Designing a nanobody against a DUF2442 domain-containing protein

The starting design is a nanobody set against a DUF2442 domain-containing protein from an unclassified Spirochaetota bacterium.

Target: MLKIKDIKWVNGYKIKVLFDGNNEKICDLSDFLEKGDFVELKDISLFKQFRNTGLSIEWPNELDLSSDTLFYIGN

Starting nanobody: QVQLQESGGGLVQPGGSLRLSCAASGFTISNSELRWYRQAPGEEREFVAFINGLFGIINYADSVKGRFTISRDNGKNTLYLQMNSLKPEDTAVYFCVARLGRGGYSWGQGTQVTVSS

Numbering runs sequentially along each chain, without an antibody scheme. All structures and binding outcomes here are computed, not measured.

In the binder's CDR1, E33 hydrogen-bonds to target S66 and T69, and R35 forms a salt bridge with target D68. In CDR2, N52 also hydrogen-bonds to target T69, while F50, L54, F55, I57 and N59 cover a largely hydrophobic surface that includes target F32, F38, L65, Y72 and I73. In CDR3, R99 and R102 pair with target D64 and E62 respectively, and Y105 touches target M1. Each round mutates the incumbent, the best design so far, and is compared with it.

1. Problem: What does F50->N in CDR2 do? Solution: Predicted affinity is far lower, and the incumbent stays. Binder F50 lay against target D68 and Y72, but the mutant has no reliable placement. A small polar amide probably cannot replace the ring's broad surface.

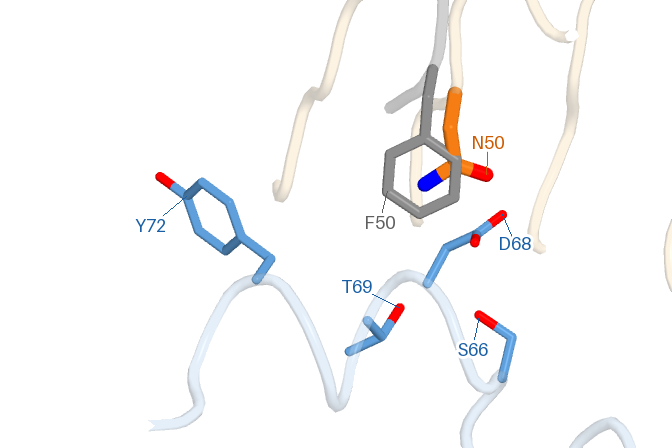
F50->N near target D68, T69 and Y72, with the old side chain gray, the new one orange and target residues blue. Dashes in these pictures mark polar contacts in a single prediction; some don't hold up in repeat predictions, and the text doesn't count them.

2. Problem: How does F50->M fare? Solution: It scores below the incumbent and is dropped. Again the model cannot settle on a binding position. Methionine is hydrophobic but flexible, which suggests that the flat shape of F50 also matters beside target Y72.

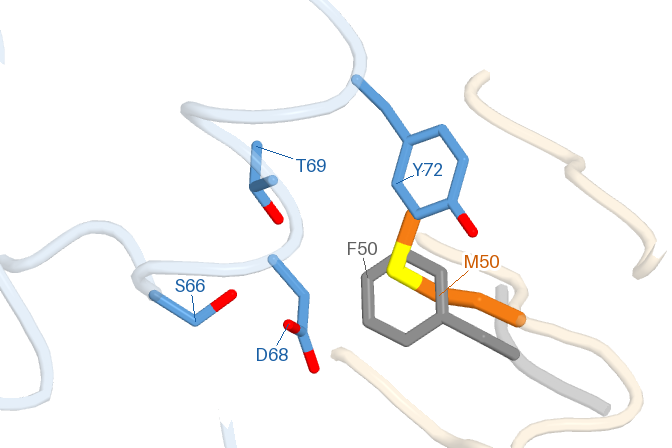
F50->M near target D68, T69 and Y72.

3. Problem: What follows from L54->R/Y105->N, in CDR2 and CDR3? Solution: The pair is predicted to be harmless but no gain, so it is not kept. Binder R54 holds on to target F38, perhaps through its aliphatic stem, and leaves K35. Binder N105 only grazes target M1, and R102 loses its backbone hydrogen bond to target D64. These contacts seem to have some slack.

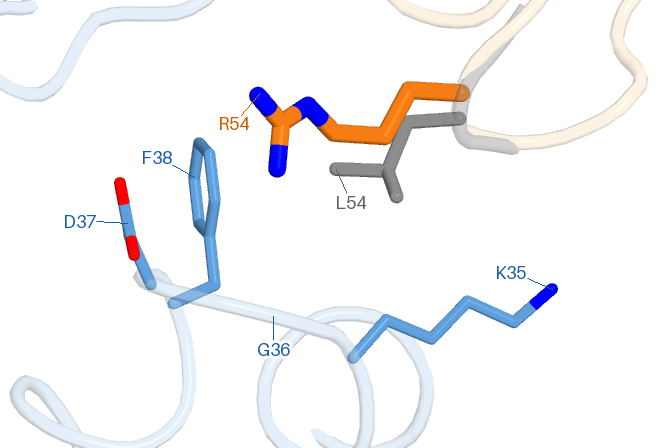
L54->R near target K35 and F38.

4. Problem: Does I57->M/R102->I, in the same two loops, help or hurt? Solution: It is expected to hurt and is discarded. Binder I57 touched target I73, and R102 engaged target E58, E62 and D64; the mutant's position is uncertain. Isoleucine cannot hydrogen-bond to those acids with its side chain, though either mutation could be responsible.

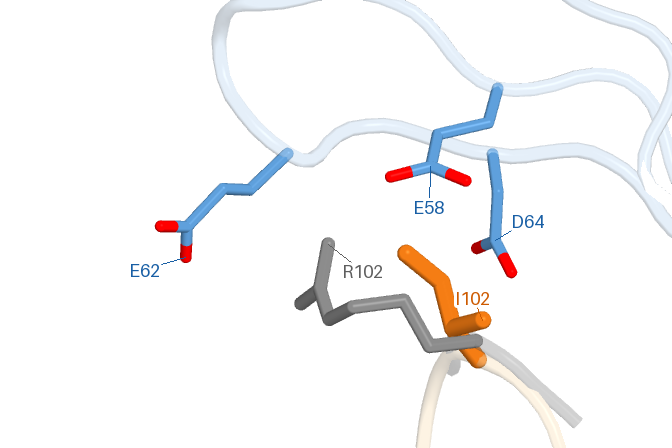
R102->I near target E58, E62 and D64.

5. Problem: What about N52->E/R102->H, also in CDR2 and CDR3? Solution: Predicted affinity is higher, and this becomes the incumbent. Binder E52 gives up the hydrogen bond to target T69 and finds no lasting partner. Binder H102 hydrogen-bonds to target E58, replacing arginine's wider network and its salt bridge to E62. A compact donor may suit this acidic strand, but the contacts do not explain the gain, and neither mutation is isolated.

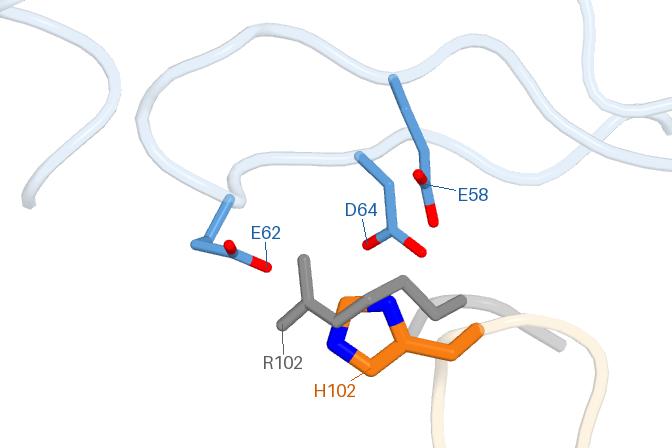
R102->H near target E58, E62 and D64.

6. Problem: How does L54->G/R99->A, spanning CDR2 and CDR3, compare? Solution: It scores far below the incumbent and is set aside. No dependable complex emerges. Glycine has no side chain to cover target F38, and alanine cannot keep the salt bridge to target D64, so either loss could matter.

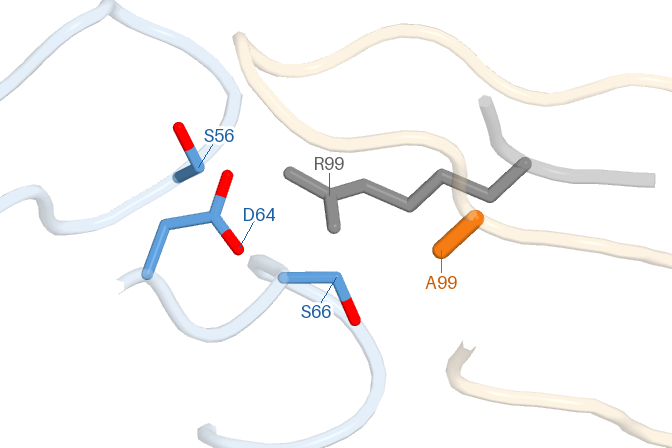
R99->A near target S56, D64 and S66.

7. Problem: What happens with R99->T/Y105->H, both in CDR3? Solution: The pair is predicted to be very harmful and is dropped, with no trustworthy placement. Threonine is probably too short to reach target D64 and cover S66 as binder R99 did. Histidine also offers target M1 a smaller ring and may share the blame.

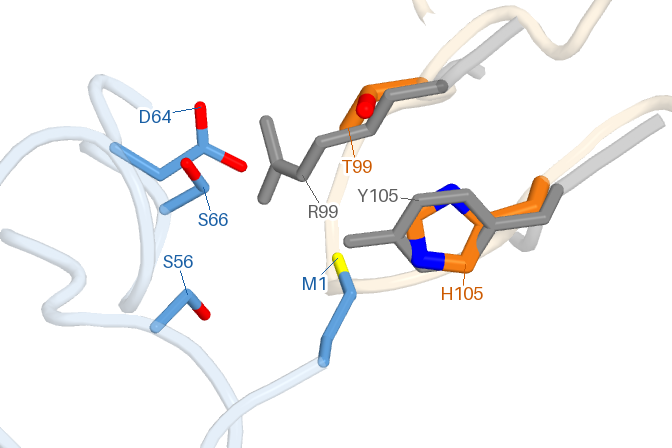
R99->T/Y105->H near target M1, D64 and S66.

8. Problem: What comes of F55->Y/Y105->F, adding a hydroxyl in CDR2 and removing one in CDR3? Solution: Predicted affinity is lower, so the incumbent stands. Binder Y55 hydrogen-bonds to the backbone of target D31, F32 and K35 but leaves F38 and L65. Binder F105 still touches target M1, while binder R35 and Y37 no longer do. The new polar contacts may not repay the lost hydrophobic packing, though F105 could contribute.

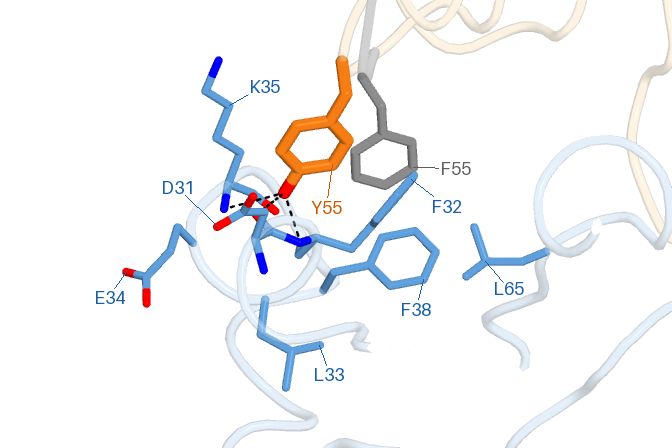
F55->Y near target D31, F32, K35, F38 and L65.

9. Problem: Is R99->H/H102->R, swapping two CDR3 side chains, helpful or harmful? Solution: It is expected to hurt badly and is not kept. The binder had linked R99 to target D64 and H102 to target E58; now its placement is unresolved. Since the starting design docked with R102, suspicion falls on H99, which is shorter than arginine and usually uncharged.

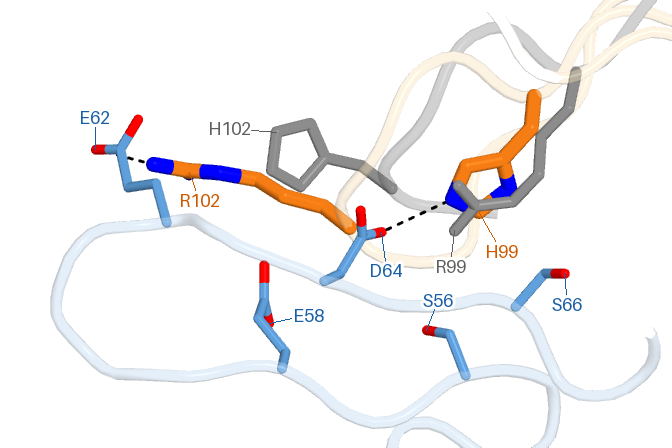
R99->H/H102->R near target E58, E62, D64 and S66.

10. Problem: Where does E33->T/L54->M, in CDR1 and CDR2, land? Solution: It scores far below the incumbent and is discarded, lacking a credible binding position. Threonine may fall short of target S66 and T69, whose hydroxyls bonded to binder E33. Methionine also reshapes the side chain facing target F38, so the cause is unsettled.

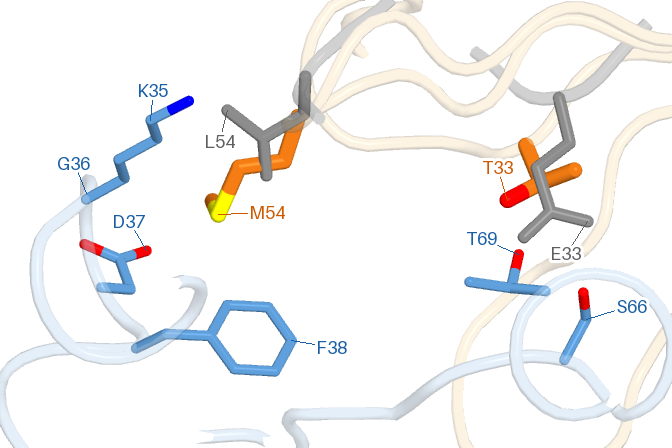
E33->T/L54->M near target F38, S66 and T69.

11. Problem: How does E33->Y/N59->T, again in CDR1 and CDR2, perform? Solution: Predicted affinity is much lower, and the incumbent remains. The model gives no firm arrangement. A bulky ring replaces the carboxylate that served target S66 and T69, and binder N59 changes beside target Y72. Both pairs lacking E33 fare poorly, which hints at its importance without proving it.

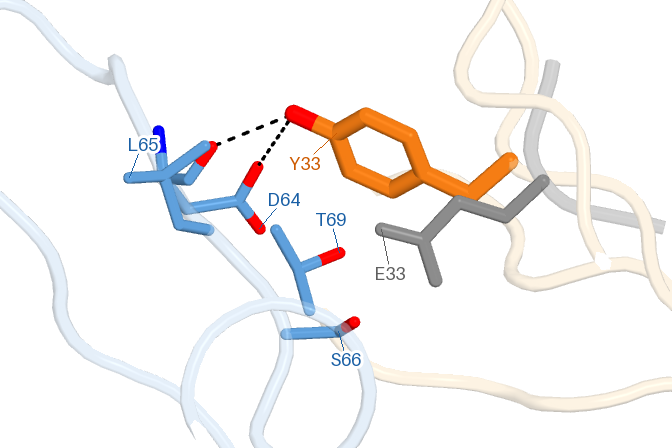
E33->Y near target D64, S66 and T69.

12. Problem: What does R99->Y alone do in CDR3? Solution: It is predicted to be helpful and becomes the incumbent. Binder Y99 trades the salt bridge to target D64 for a hydrogen bond and lies against both D64 and S66. Binder H102 gains packing with target E58. Positive charge is thus dispensable here; reach and a hydrogen-bond donor, shared by arginine and tyrosine, may be what counts.

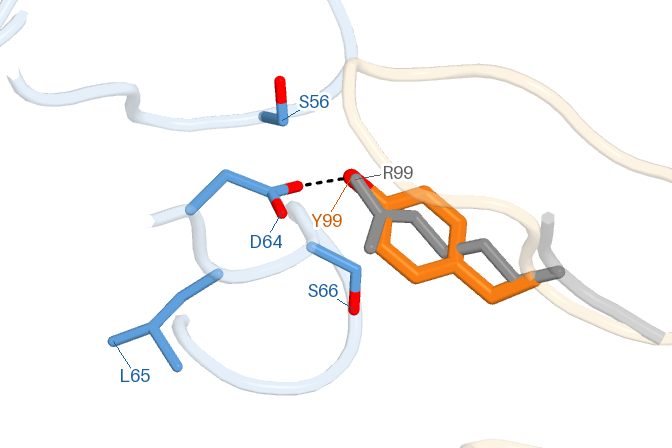
R99->Y near target S56, D64 and S66.

13. Problem: What is the effect of L54->S/Y105->F, in CDR2 and CDR3? Solution: The pair is expected to hurt greatly and is dropped. Binder S54 makes a backbone hydrogen bond to target K35 but no longer packs on K35 or F38. Binder F105 adds target L55 to its M1 contact. Meanwhile binder F55 leaves target L65, and framework Y37 loses its hydrogen bond to the target M1 backbone. Thinner hydrophobic cover is a plausible cause, although F105 appears in round 8's decline too.

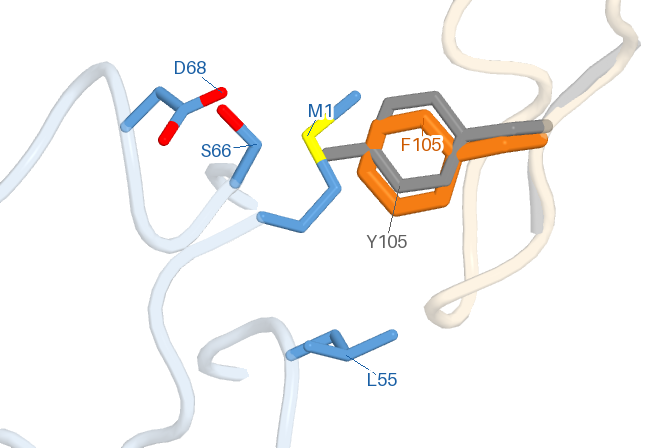
Y105->F near target M1 and L55.

14. Problem: How does F50->L in CDR2 turn out? Solution: It scores far below the incumbent and is not kept. Leucine makes no consistent contact where the ring met target D68 and Y72. Binder Y105 gains a hydrogen bond to target S67, but binder Y37 loses its bond to target M1, and H102 leaves target E62. Hydrophobicity alone again seems insufficient.

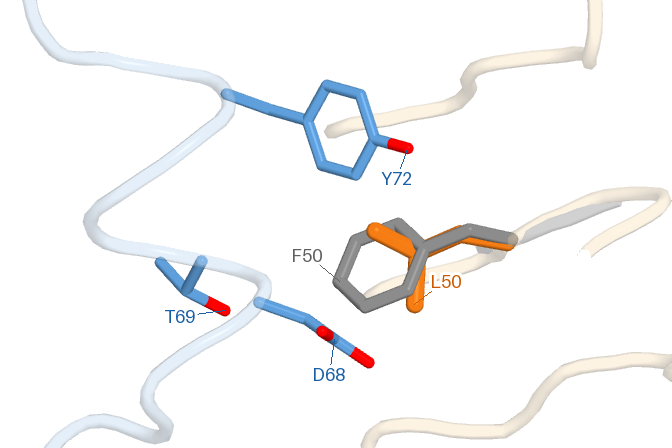
F50->L near target D68, T69 and Y72.

15. Problem: What results from L34->F/E52->N, in CDR1 and CDR2? Solution: Predicted affinity is higher, making this the incumbent. Binder N52 recovers its hydrogen bond to target T69, R35 gains packing with target D68, and F50 adds target T69. Neither leucine nor phenylalanine at binder position 34 steadily touches the target, so any effect there is probably indirect. The restored bond is an appealing explanation, but the mutations are not tested separately.

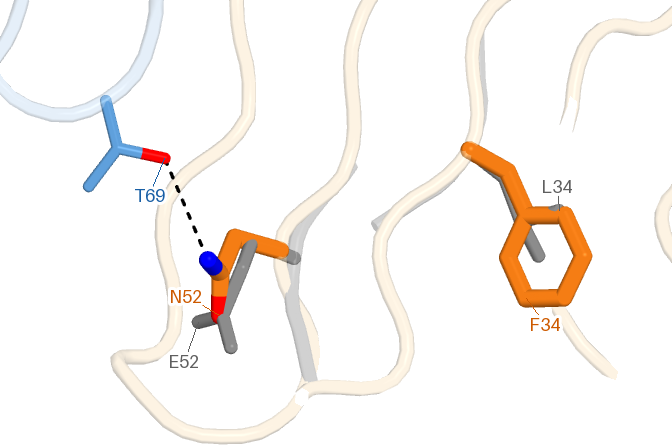
L34->F/E52->N near target T69.

16. Problem: What does F50->L do in this new background? Solution: It is predicted to be very harmful, and the incumbent stays. Binder L50 keeps target D68 but loses T69 and Y72; N52 loses its bond to target T69, and I57 leaves target Y72. New contacts, including binder Y37 with target D68 and binder F47 with target Y72, do not compensate. The ring appears to support its neighbours' contacts too.

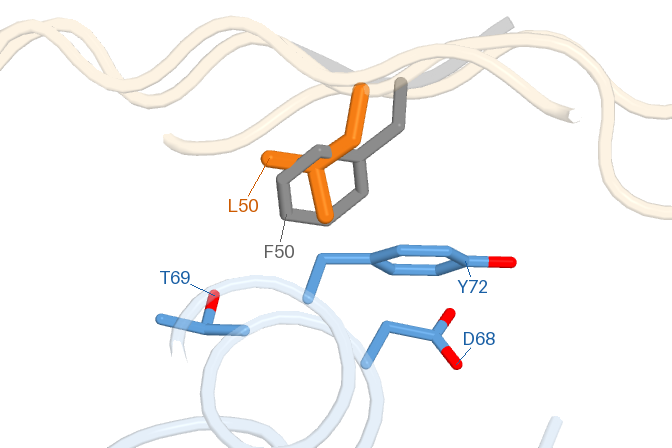
F50->L near target D68, T69 and Y72.

The best design comes from round 15 and differs from the start by L34->F/R99->Y/R102->H. It scores far above the start, with moderate confidence in the predicted interface.

Final nanobody: QVQLQESGGGLVQPGGSLRLSCAASGFTISNSEFRWYRQAPGEEREFVAFINGLFGIINYADSVKGRFTISRDNGKNTLYLQMNSLKPEDTAVYFCVAYLGHGGYSWGQGTQVTVSS

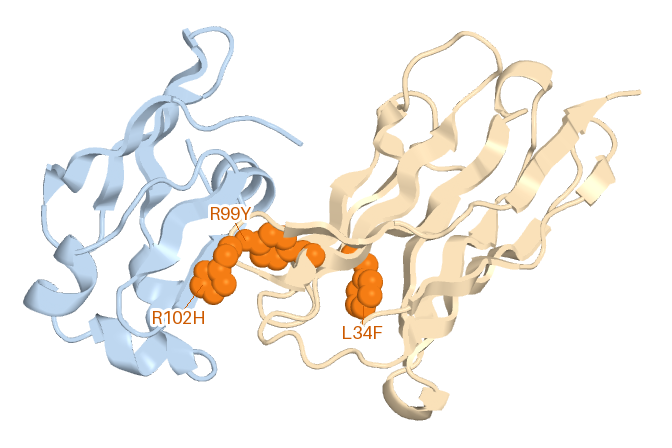
The final complex, with the target pale blue, the binder pale orange and the side chains that differ from the start as orange spheres.

The predictions favor an aromatic ring at binder position 50, against target D68, T69 and Y72; asparagine, methionine and leucine all do worse. Around it, they favor keeping binder E33 and N52 as hydrogen-bond partners for target T69, with E33 also reaching S66, and R35 opposite target D68. The target patch of F32, F38 and L65 appears to want binder F55 and a substantial side chain at 54, such as leucine. Along the acidic strand, the preferred design offers ring-shaped donors: binder Y99 for target D64 and H102 for target E58. Binder Y37 and Y105 cover target M1. On evidence from paired mutations only, the predictions discourage replacing E33, shortening 54 or 99, and adding a hydroxyl at 55.